Side-chain swaps in an antibody Fv against Veg protein

The target is Veg protein from Clostridia: MENMKTIASIKRNIQDHVGDKVTLKANGGRKKVLINNGIIESAHPSIFVVRLDSEDQRTVSYSYSDVLTKTVQLDFSL

The starting Fv, numbered sequentially along each chain: VH: EVTLKESGPALVKPTQTLTLTCTFSGFSLATSGTNAGWIRQPPGKALEWLANIYYYDDKRYNPSLKNRLTISKDTSKNQVVLTMTNMDPVDTATYYCARIGRAAFDVWGQGTMVTVSS VL: DIQMTQSPSSLSASVGDRVTITCLASEDIDGYLAWYQQKPGKAPKLLIYAADSLQSGVPSRFSGSGSGTDYTLTISSLQPEDFATYYCQQNYSYSLTFGGGTKVEIK

Computed backbone of the complex, before any changes:
């Protein structure tokens, strides 16, 4: 079973990966999938922040429910 | 480079409260997003997890010990603090602090030996 | 709590031997498993995270494998500096638990 099945387990997993590289797979709408690499910058009570590897070093935030619903998928294997 | 160092008393009497401090070097707890935990090891025995503290002050405690443990941080001193109440000779162990990364304890302090005896 | 059962509890081996240490979880931990090495009088050192990922600076003779409940640490050719105690640890559940340890001794 994946550790991404409840809000609590998703938050614990992301908290334990702060500072780690991550690959984001997000639904871009209209059957598009957006793939970005970045680092988990911070984990807050209801959201987490990823700093992207883009040249502008933009940050994005997601809720833990976004991971639960697979609106965003995280891969820490890198 | 991040390094961690434990400090606290080497000898504690039964029933007393133990306070251990983990001092970080190479990072600021106030700004770095660093997460930490405490682990102990009785002489000749296996490792036992005690508690974690996360940047936004979320905490996890070993359920078997949670009534005795308090973990906190003092960002002005760049320290993580563990308090354990009602010490007993069975609590004699080396106590380690460690950084959390890669869903593991990726950097460890050298450890501090705490003996509980009358 | 998820119980982690390591086997063997100790083993004797010669330099150059292939060594395999196993770790059995009482329930599926989905690869949330780390391996540590500890030498006498020293703090543990992370070897493997996420079941099979090698920590930076760890020699390539160390490898991890497994899934579900069954995990292994392999040392492909044992070196003198590898005589130590090895621990597995799960970080799947709220309560983090370690295995009992495997002491690797010189034959």
């Amino acid at each position: 079973m994946e550790n991404m099945k409840t809000i609590a387990s998703i938050k614990r997993n992301i908290q334990d990966h702060v500072g780690d590289k991550v690959t984001l797979k997000a639904n871009g709408g209209r059957k598009k999938v957006l793939i970005n690499n970045g680092i988990i910058e911070s984990a807050h009570p209801s959201i987490f922040v990823v700093r992207l590897d883009s040249e502008d070093q933009r940050t994005v935030s997601y809720s833990y429910s976004d991971v639960l619903t697979k609106t965003v998928q995280l891969d820490f294997s890198l | 480079e991040v390094t961690l160092k434990e400090s606290g008393p080497a000898l504690v009497k039964p029933t007393q409260t133990l306070t251990l401090t983990c001092t970080f070097s190479g990072f600021s707890l106030a700004t770095s997003g660093t997460n930490a935990g405490w682990i102990r090891q009785p002489p000749g025995k296996a490792l036992e997890w005690l508690a974690n503290i996360y940047y936004y002050d979320d905490k996890r405690y070993n359920p078997s010990l949670k009534n005795r443990l308090t973990i906190s941080k003092d960002t002005s001193k760049n320290q993580v603090v563990l308090t354990m109440t009602n010490m007993d000779p069975v609590d004699t162990a080396t106590y380690y602090c460690a950084r959390i990364g890669r869903a593991a304890f990726d950097v460890w302090g050298q450890g501090t030996m705490v003996t509980v005896s009358s | 709590d998820i119980q982690m059962t390591q086997s063997p509890s100790s083993l004797s081996a010669s330099v150059g031997d292939r060594v395999t240490i196993t770790c059995l979880a009482s329930e599926d931990i989905d690869g949330y498993l780390a391996w540590y090495q500890q030498k006498p009088g020293k703090a543990p050192k992370l070897l493997i995270y996420a079941a099979d990922s090698l920590q930076s600076g760890v020699p390539s003779r160390f490898s991890g494998s497994g899934s579900g409940t069954d995990y292994t640490l392999t040392i492909s050719s044992l070196q003198p500096e590898d005589f130590a105690t090895y621990y597995c640890q799960q970080n799947y559940s709220y309560s983090l638990t370690f295995g009992g340890g495997t002491k690797v001794e010189i034959k």

Every structure and binding outcome here is a computed prediction, and none has been measured.

The first variant carries VH N35Y, VH I100T and VL Y92Q, and it ranks lower than its parent, the starting design. In the parent, VH N35 hydrogen-bonds to the backbone of target Q15, VH I100 rests against target D16, and VL Y92 lies against target N3. The variant cannot be placed reliably on the target, so its contacts are unknown and no single swap can be blamed.

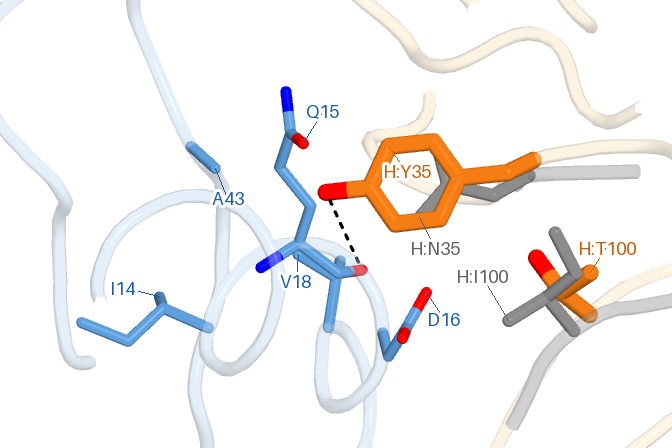
VH N35Y and VH I100T near target Q15, D16 and V18, with old side chains in gray, new ones in orange and target residues in blue. Here and below, any dashes link polar atoms that lie close in one sampled model; a bond that most other predictions lack is treated as absent in the text.

Combining VH Y54T, VH R60W and VL D28I also lowers the rank. The parent holds target D16 through a hydrogen bond from VH Y54 and a salt bridge from VH R60, while VL D28 only grazes target M1. Removing these partners of the target's carboxylate is a plausible cost, although the new pose is too uncertain to confirm it.

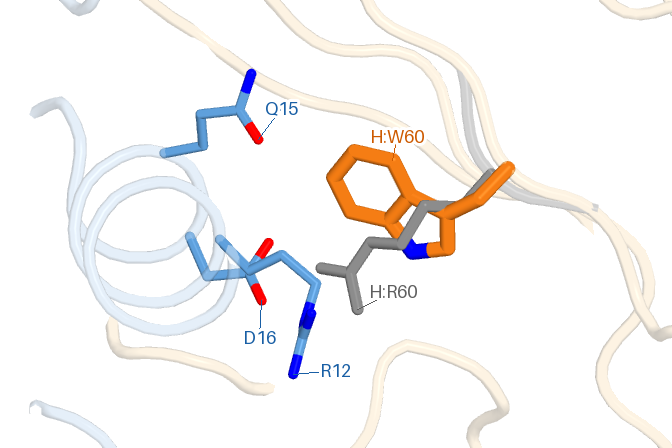
VH R60W beside target R12, Q15 and D16, with the variant overlaid on the parent's pose.

VL S93Y alone ranks higher, and this variant becomes the parent. The serine makes only glancing contact with target R12, and the larger tyrosine finds no consistent partner on the target. Its contacts do not explain the gain.

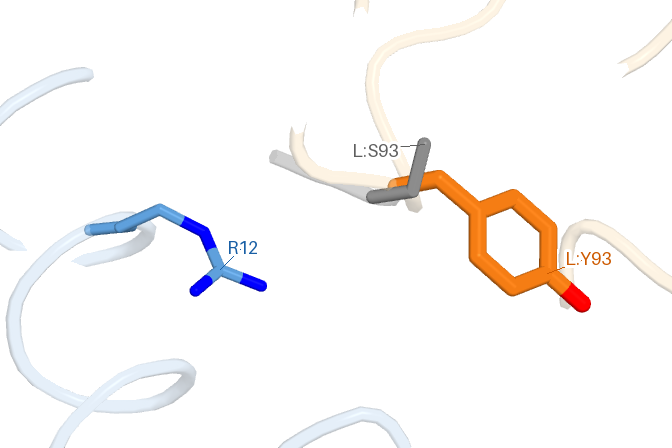
VL S93Y shown with target R12.

With VH G33A, VH R60K and VL G31I, the design ranks far lower. VH G33 sits at the fringe of target V18 and E41, VL G31 has no regular contact, and VH R60 pairs with target D16 despite the nearby positive charge of target R12. Lysine keeps the charge but lacks arginine's broad hydrogen-bonding head, and replacing glycines can strain loops. Without a dependable pose, either remains only a possible cause.

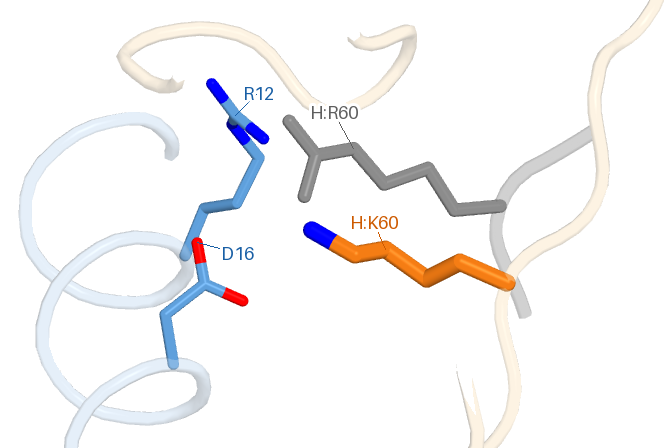
VH R60K alongside target R12 and D16.

VH Y56F, VL D52S and VL N91S together rank far below the parent. VH Y56 covers target A43, H44 and P45 and hydrogen-bonds to that histidine. VL N91 hydrogen-bonds to target D16, while VL D52 has no lasting contact. Deleting the tyrosine hydroxyl and shortening the asparagine could break those bonds, but the prediction settles on no clear arrangement.

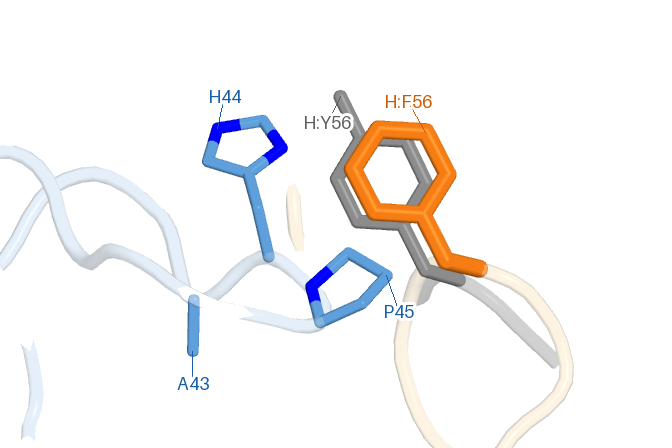
VH Y56F next to target A43, H44 and P45.

A variant with VH Y55Q, VH Y56L and VH G101R ranks higher, and all three swaps carry forward. Where VH Y55 has no stable contact, glutamine reaches target V18 and S42 and hydrogen-bonds to the backbone of target E41. VH L56 keeps only the contact with target H44. VH R101 lies against target G19, whereas the glycine just brushes target D16 and D20.

Elsewhere, VH R60 gains hydrogen bonds to target Q15 and the target R12 backbone, VH I100 eases away from target D16, and VH R102 trades its salt bridge with target D20 for close packing. The flexible, polar glutamine may suit this exposed backbone, but its share of the gain is not isolated.

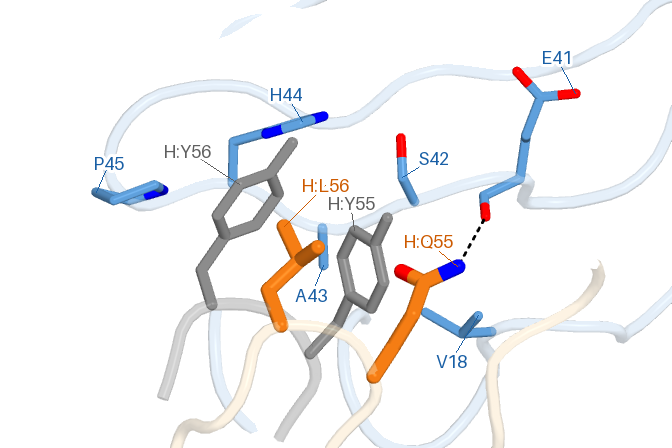
VH Y56L and VH Y55Q with target V18 and the stretch from E41 to P45.

Swapping in VH N35E, VH R60K and VH R102P sends the rank far lower. In the parent, VH N35 bonds to the target Q15 backbone, VH R60 engages target R12, Q15 and D16, and the VH R102 backbone bonds to target D20. No trustworthy pose emerges. Chemistry offers possible reasons, since a charged glutamate side chain cannot donate a hydrogen bond and proline has no backbone NH.

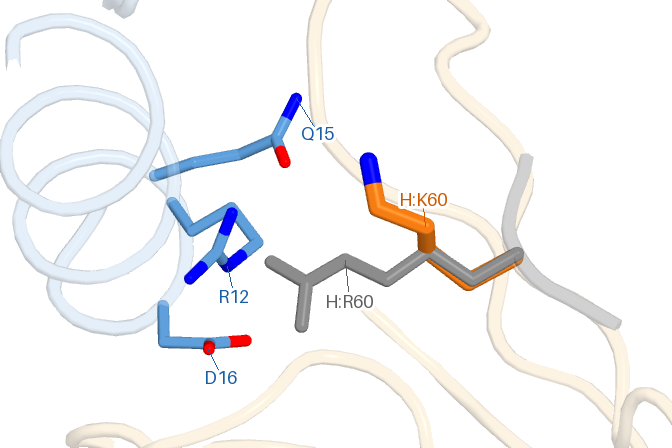
VH R60K near target R12, Q15 and D16, with the variant superimposed on the parent's pose.

On its own, VH I100T ranks far lower. Isoleucine and threonine both merely skim target D16, but the pose moves. VH Y54 loses its hydrogen bond to target D16 and meets target R12, VH Q55 leaves target E41 and S42 for target Q15, and the VH L56 backbone bonds to that same glutamine. The nonpolar isoleucine may support the binding loops, as its direct contact does not account for so large a drop.

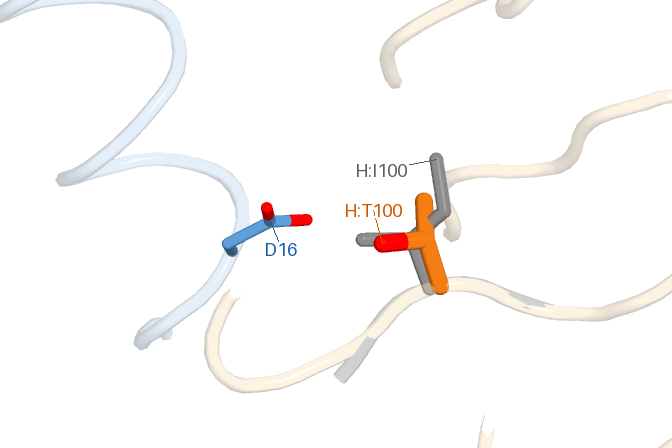
VH I100T and target D16, with the parent laid onto the variant's pose.

The set VH R60Y, VH A103G and VL Y94L ranks higher and gives the new parent. VH Y60 gives up arginine's hydrogen bonds and its salt bridge to target D16, and only grazes target A8 and R12. VH G103 loses alanine's backbone bond to target D16 and its contact with target H17. VL L94, however, spreads across target A8, S9 and R12, where tyrosine meets only the arginine.

The pose shifts as well: VH Y54 moves from target D16 to R12, and VH Q55 exchanges its bond to target E41 for bonds to target Q15. Leucine may fit the helix face well enough to offset the losses, though the three swaps cannot be separated.

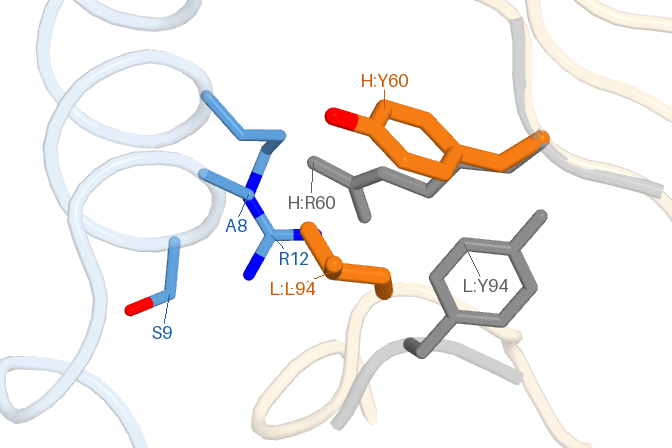
VH R60Y and VL Y94L by target A8, S9 and R12, with the earlier binder laid onto the new pose.

VH G103K, VL N91S and VL Y92N produce a variant that ranks far lower. Unlike the glycine, VH K103 presses against target N13 and D16 and hydrogen-bonds to the former, but it brings positive charge close to target R12. VL S91 keeps the backbone bond to target R12. VL N92 also bonds there through its backbone, while losing tyrosine's hold on target M1, E2 and N3. Repulsion and the uncovered N-terminus may both contribute.

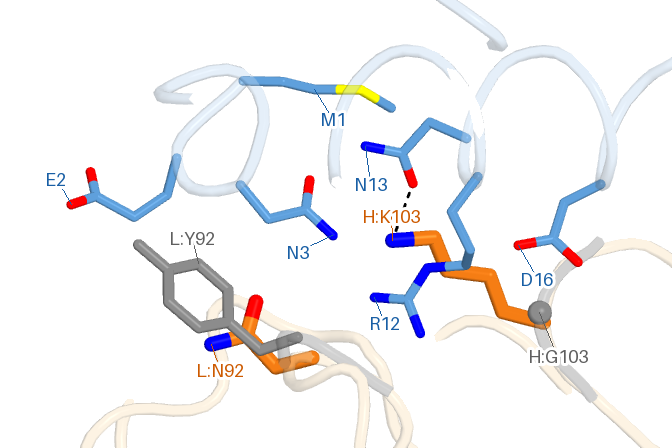
VL Y92N and VH G103K among target M1, E2, N3, R12, N13 and D16.

The single swap VL Y92F leaves the rank about level, and the parent stays. Phenylalanine loses the hydrogen bonds to the backbone of target E2 and N3 but still lies against both residues, and its own backbone bonds to target N3 and R12. Contact with target M1 passes from VL Y92 and VL D30 to VL Y32. The ring appears to matter more than its hydroxyl.

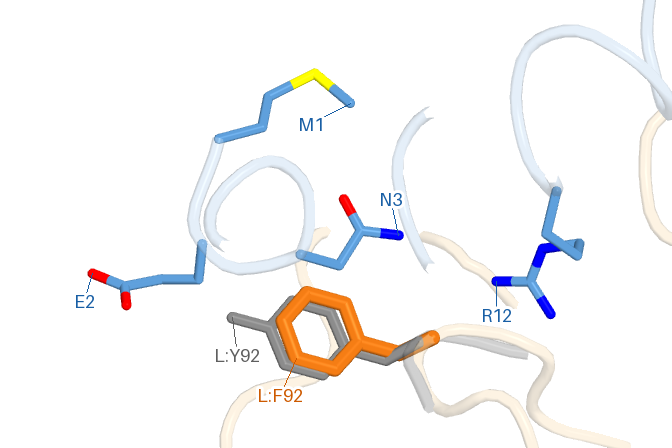
VL Y92F with target M1, E2, N3 and R12.

VL N91S by itself ranks about the same as the parent and is not kept. Both residues bond to target R12 through their backbone, which probably explains the tolerance, and VH G103 gains a backbone bond to target D16. The drop seen with VH G103K and VL Y92N therefore seems to need one or both of those swaps.

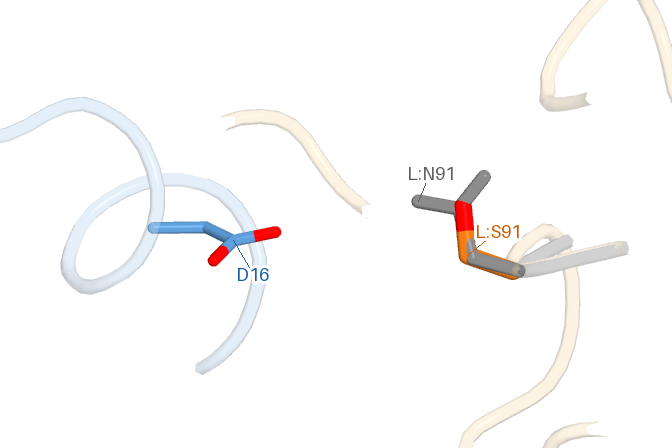
VL N91S shown with target D16.

With VH L56D as the only swap, the variant falls far lower in rank. Leucine lies across target Q15, A43, H44 and P45, with a backbone bond to the glutamine. Aspartate forms a salt bridge with target K11 and a hydrogen bond to target Q15, and keeps target A43, but leaves target H44 and P45. Next door, VH Q55 loses its grip on target Q15 and meets target S42, while VH Y54 returns to target D16. The new polar contacts apparently cannot replace leucine's nonpolar cover and the backbone bonding around it.

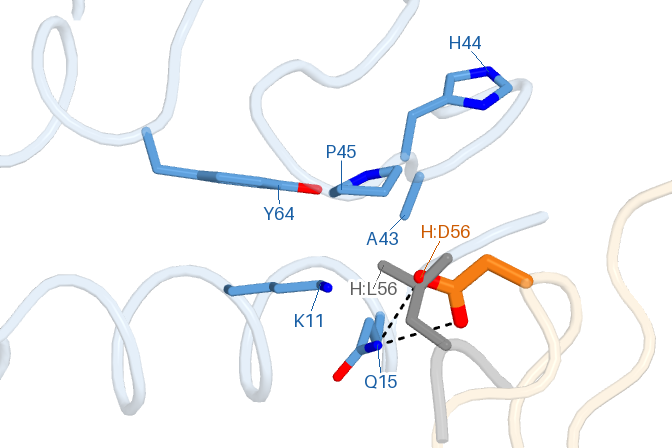
VH L56D amid target K11, Q15, A43, H44, P45 and Y64.

A variant bearing VH L56F, VH G103A and VL Y92D ranks far lower. Its position on the target is unresolved, so the reasons are tentative. Phenylalanine may be too bulky where leucine meets target A43 to P45, and VL D92 replaces a ring with negative charge near target E2. VH A103 restores a methyl group where glycine scarcely reaches target D16.

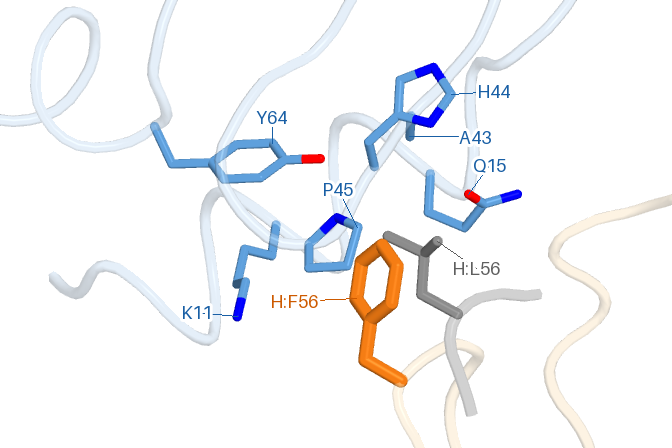
VH L56F in the vicinity of target K11, Q15, A43, H44 and P45.

Together, VH L56T, VH D58S and VL D30F rank far below the parent. VH T56 hydrogen-bonds to target Q15 and touches target A43 and H44, but no longer P45. VH S58 keeps a hydrogen bond to target Q15 while losing the salt bridge to target K11, and VL F30 meets target N3 instead of M1. As with VH L56D, VH Q55 lets go of target Q15, which suggests that leucine helps position its neighbour.

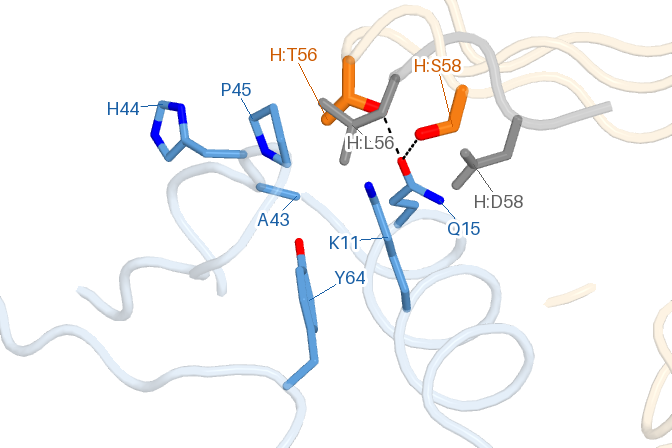
VH L56T and VH D58S with target K11, Q15, A43, H44 and P45.

Introducing VH Q55G, VH R102Y and VL L96N puts the design far lower in rank. In the parent, VH Q55 engages target Q15 and V18, VH R102 lies along target H17 and forms a salt bridge with target D20, and VL L96 lightly brushes target R12. Glycine removes the glutamine side chain, and tyrosine cannot supply arginine's charge. Either could matter, but the modelled complex is too uncertain to tell.

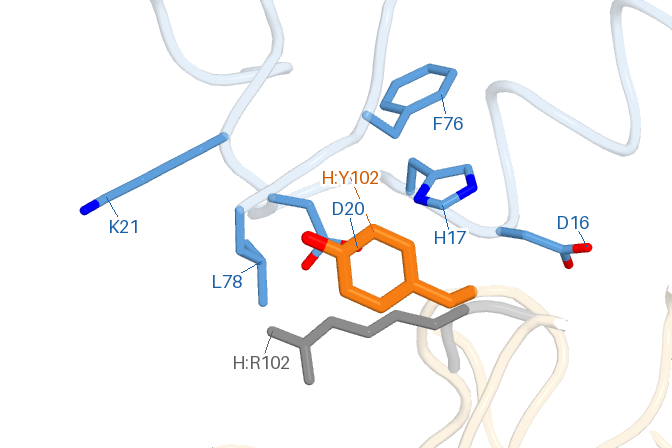
VH R102Y near target D16, H17, D20 and K21.

The best design overall carries VH Y55Q, Y56L, R60Y, G101R and A103G with VL S93Y and Y94L. It ranks far higher than the start, and its interface is predicted with confidence. Its sequence is: VH: EVTLKESGPALVKPTQTLTLTCTFSGFSLATSGTNAGWIRQPPGKALEWLANIYQLDDKYYNPSLKNRLTISKDTSKNQVVLTMTNMDPVDTATYYCARIRRGAFDVWGQGTMVTVSS VL: DIQMTQSPSSLSASVGDRVTITCLASEDIDGYLAWYQQKPGKAPKLLIYAADSLQSGVPSRFSGSGSGTDYTLTISSLQPEDFATYYCQQNYYLSLTFGGGTKVEIK

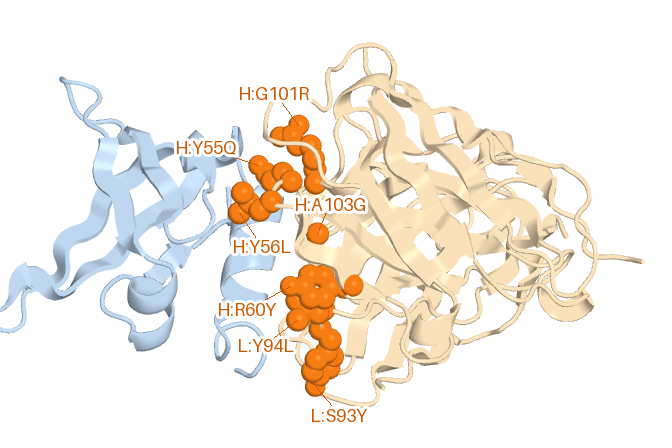
The whole final complex, with the target in pale blue, the binder in pale orange and side chains that differ from the start as orange spheres.

Against this target, the predictions favor a binder that surrounds target Q15 with hydrogen bonds, here from VH N35, Q55, D58 and the backbone of VH L56. Nonpolar side chains flank that polar centre: leucine at VH 56 over target A43 to P45, tyrosine at VH 54 against target R12 and Q15, and leucine at VL 94 on target A8, S9 and R12. Charges are complementary, with VH D58 facing target K11 and VH R101 and R102 facing target D20. The target's N-terminus is met by the aromatic rings of VL Y32, Y92 and Y93. Phenylalanine serves about as well at VL 92, as does serine at VL 91, where the contact runs through the backbone.

The clearest things to avoid, each tested alone, are aspartate at VH 56 and threonine at VH 100. Combined swaps also argue, less firmly, against lysine at VH 103, small polar residues at VL 92, and replacing VH N35 or VH R102. An added salt bridge is no guarantee of stronger predicted binding when it costs nonpolar contact and backbone hydrogen bonds.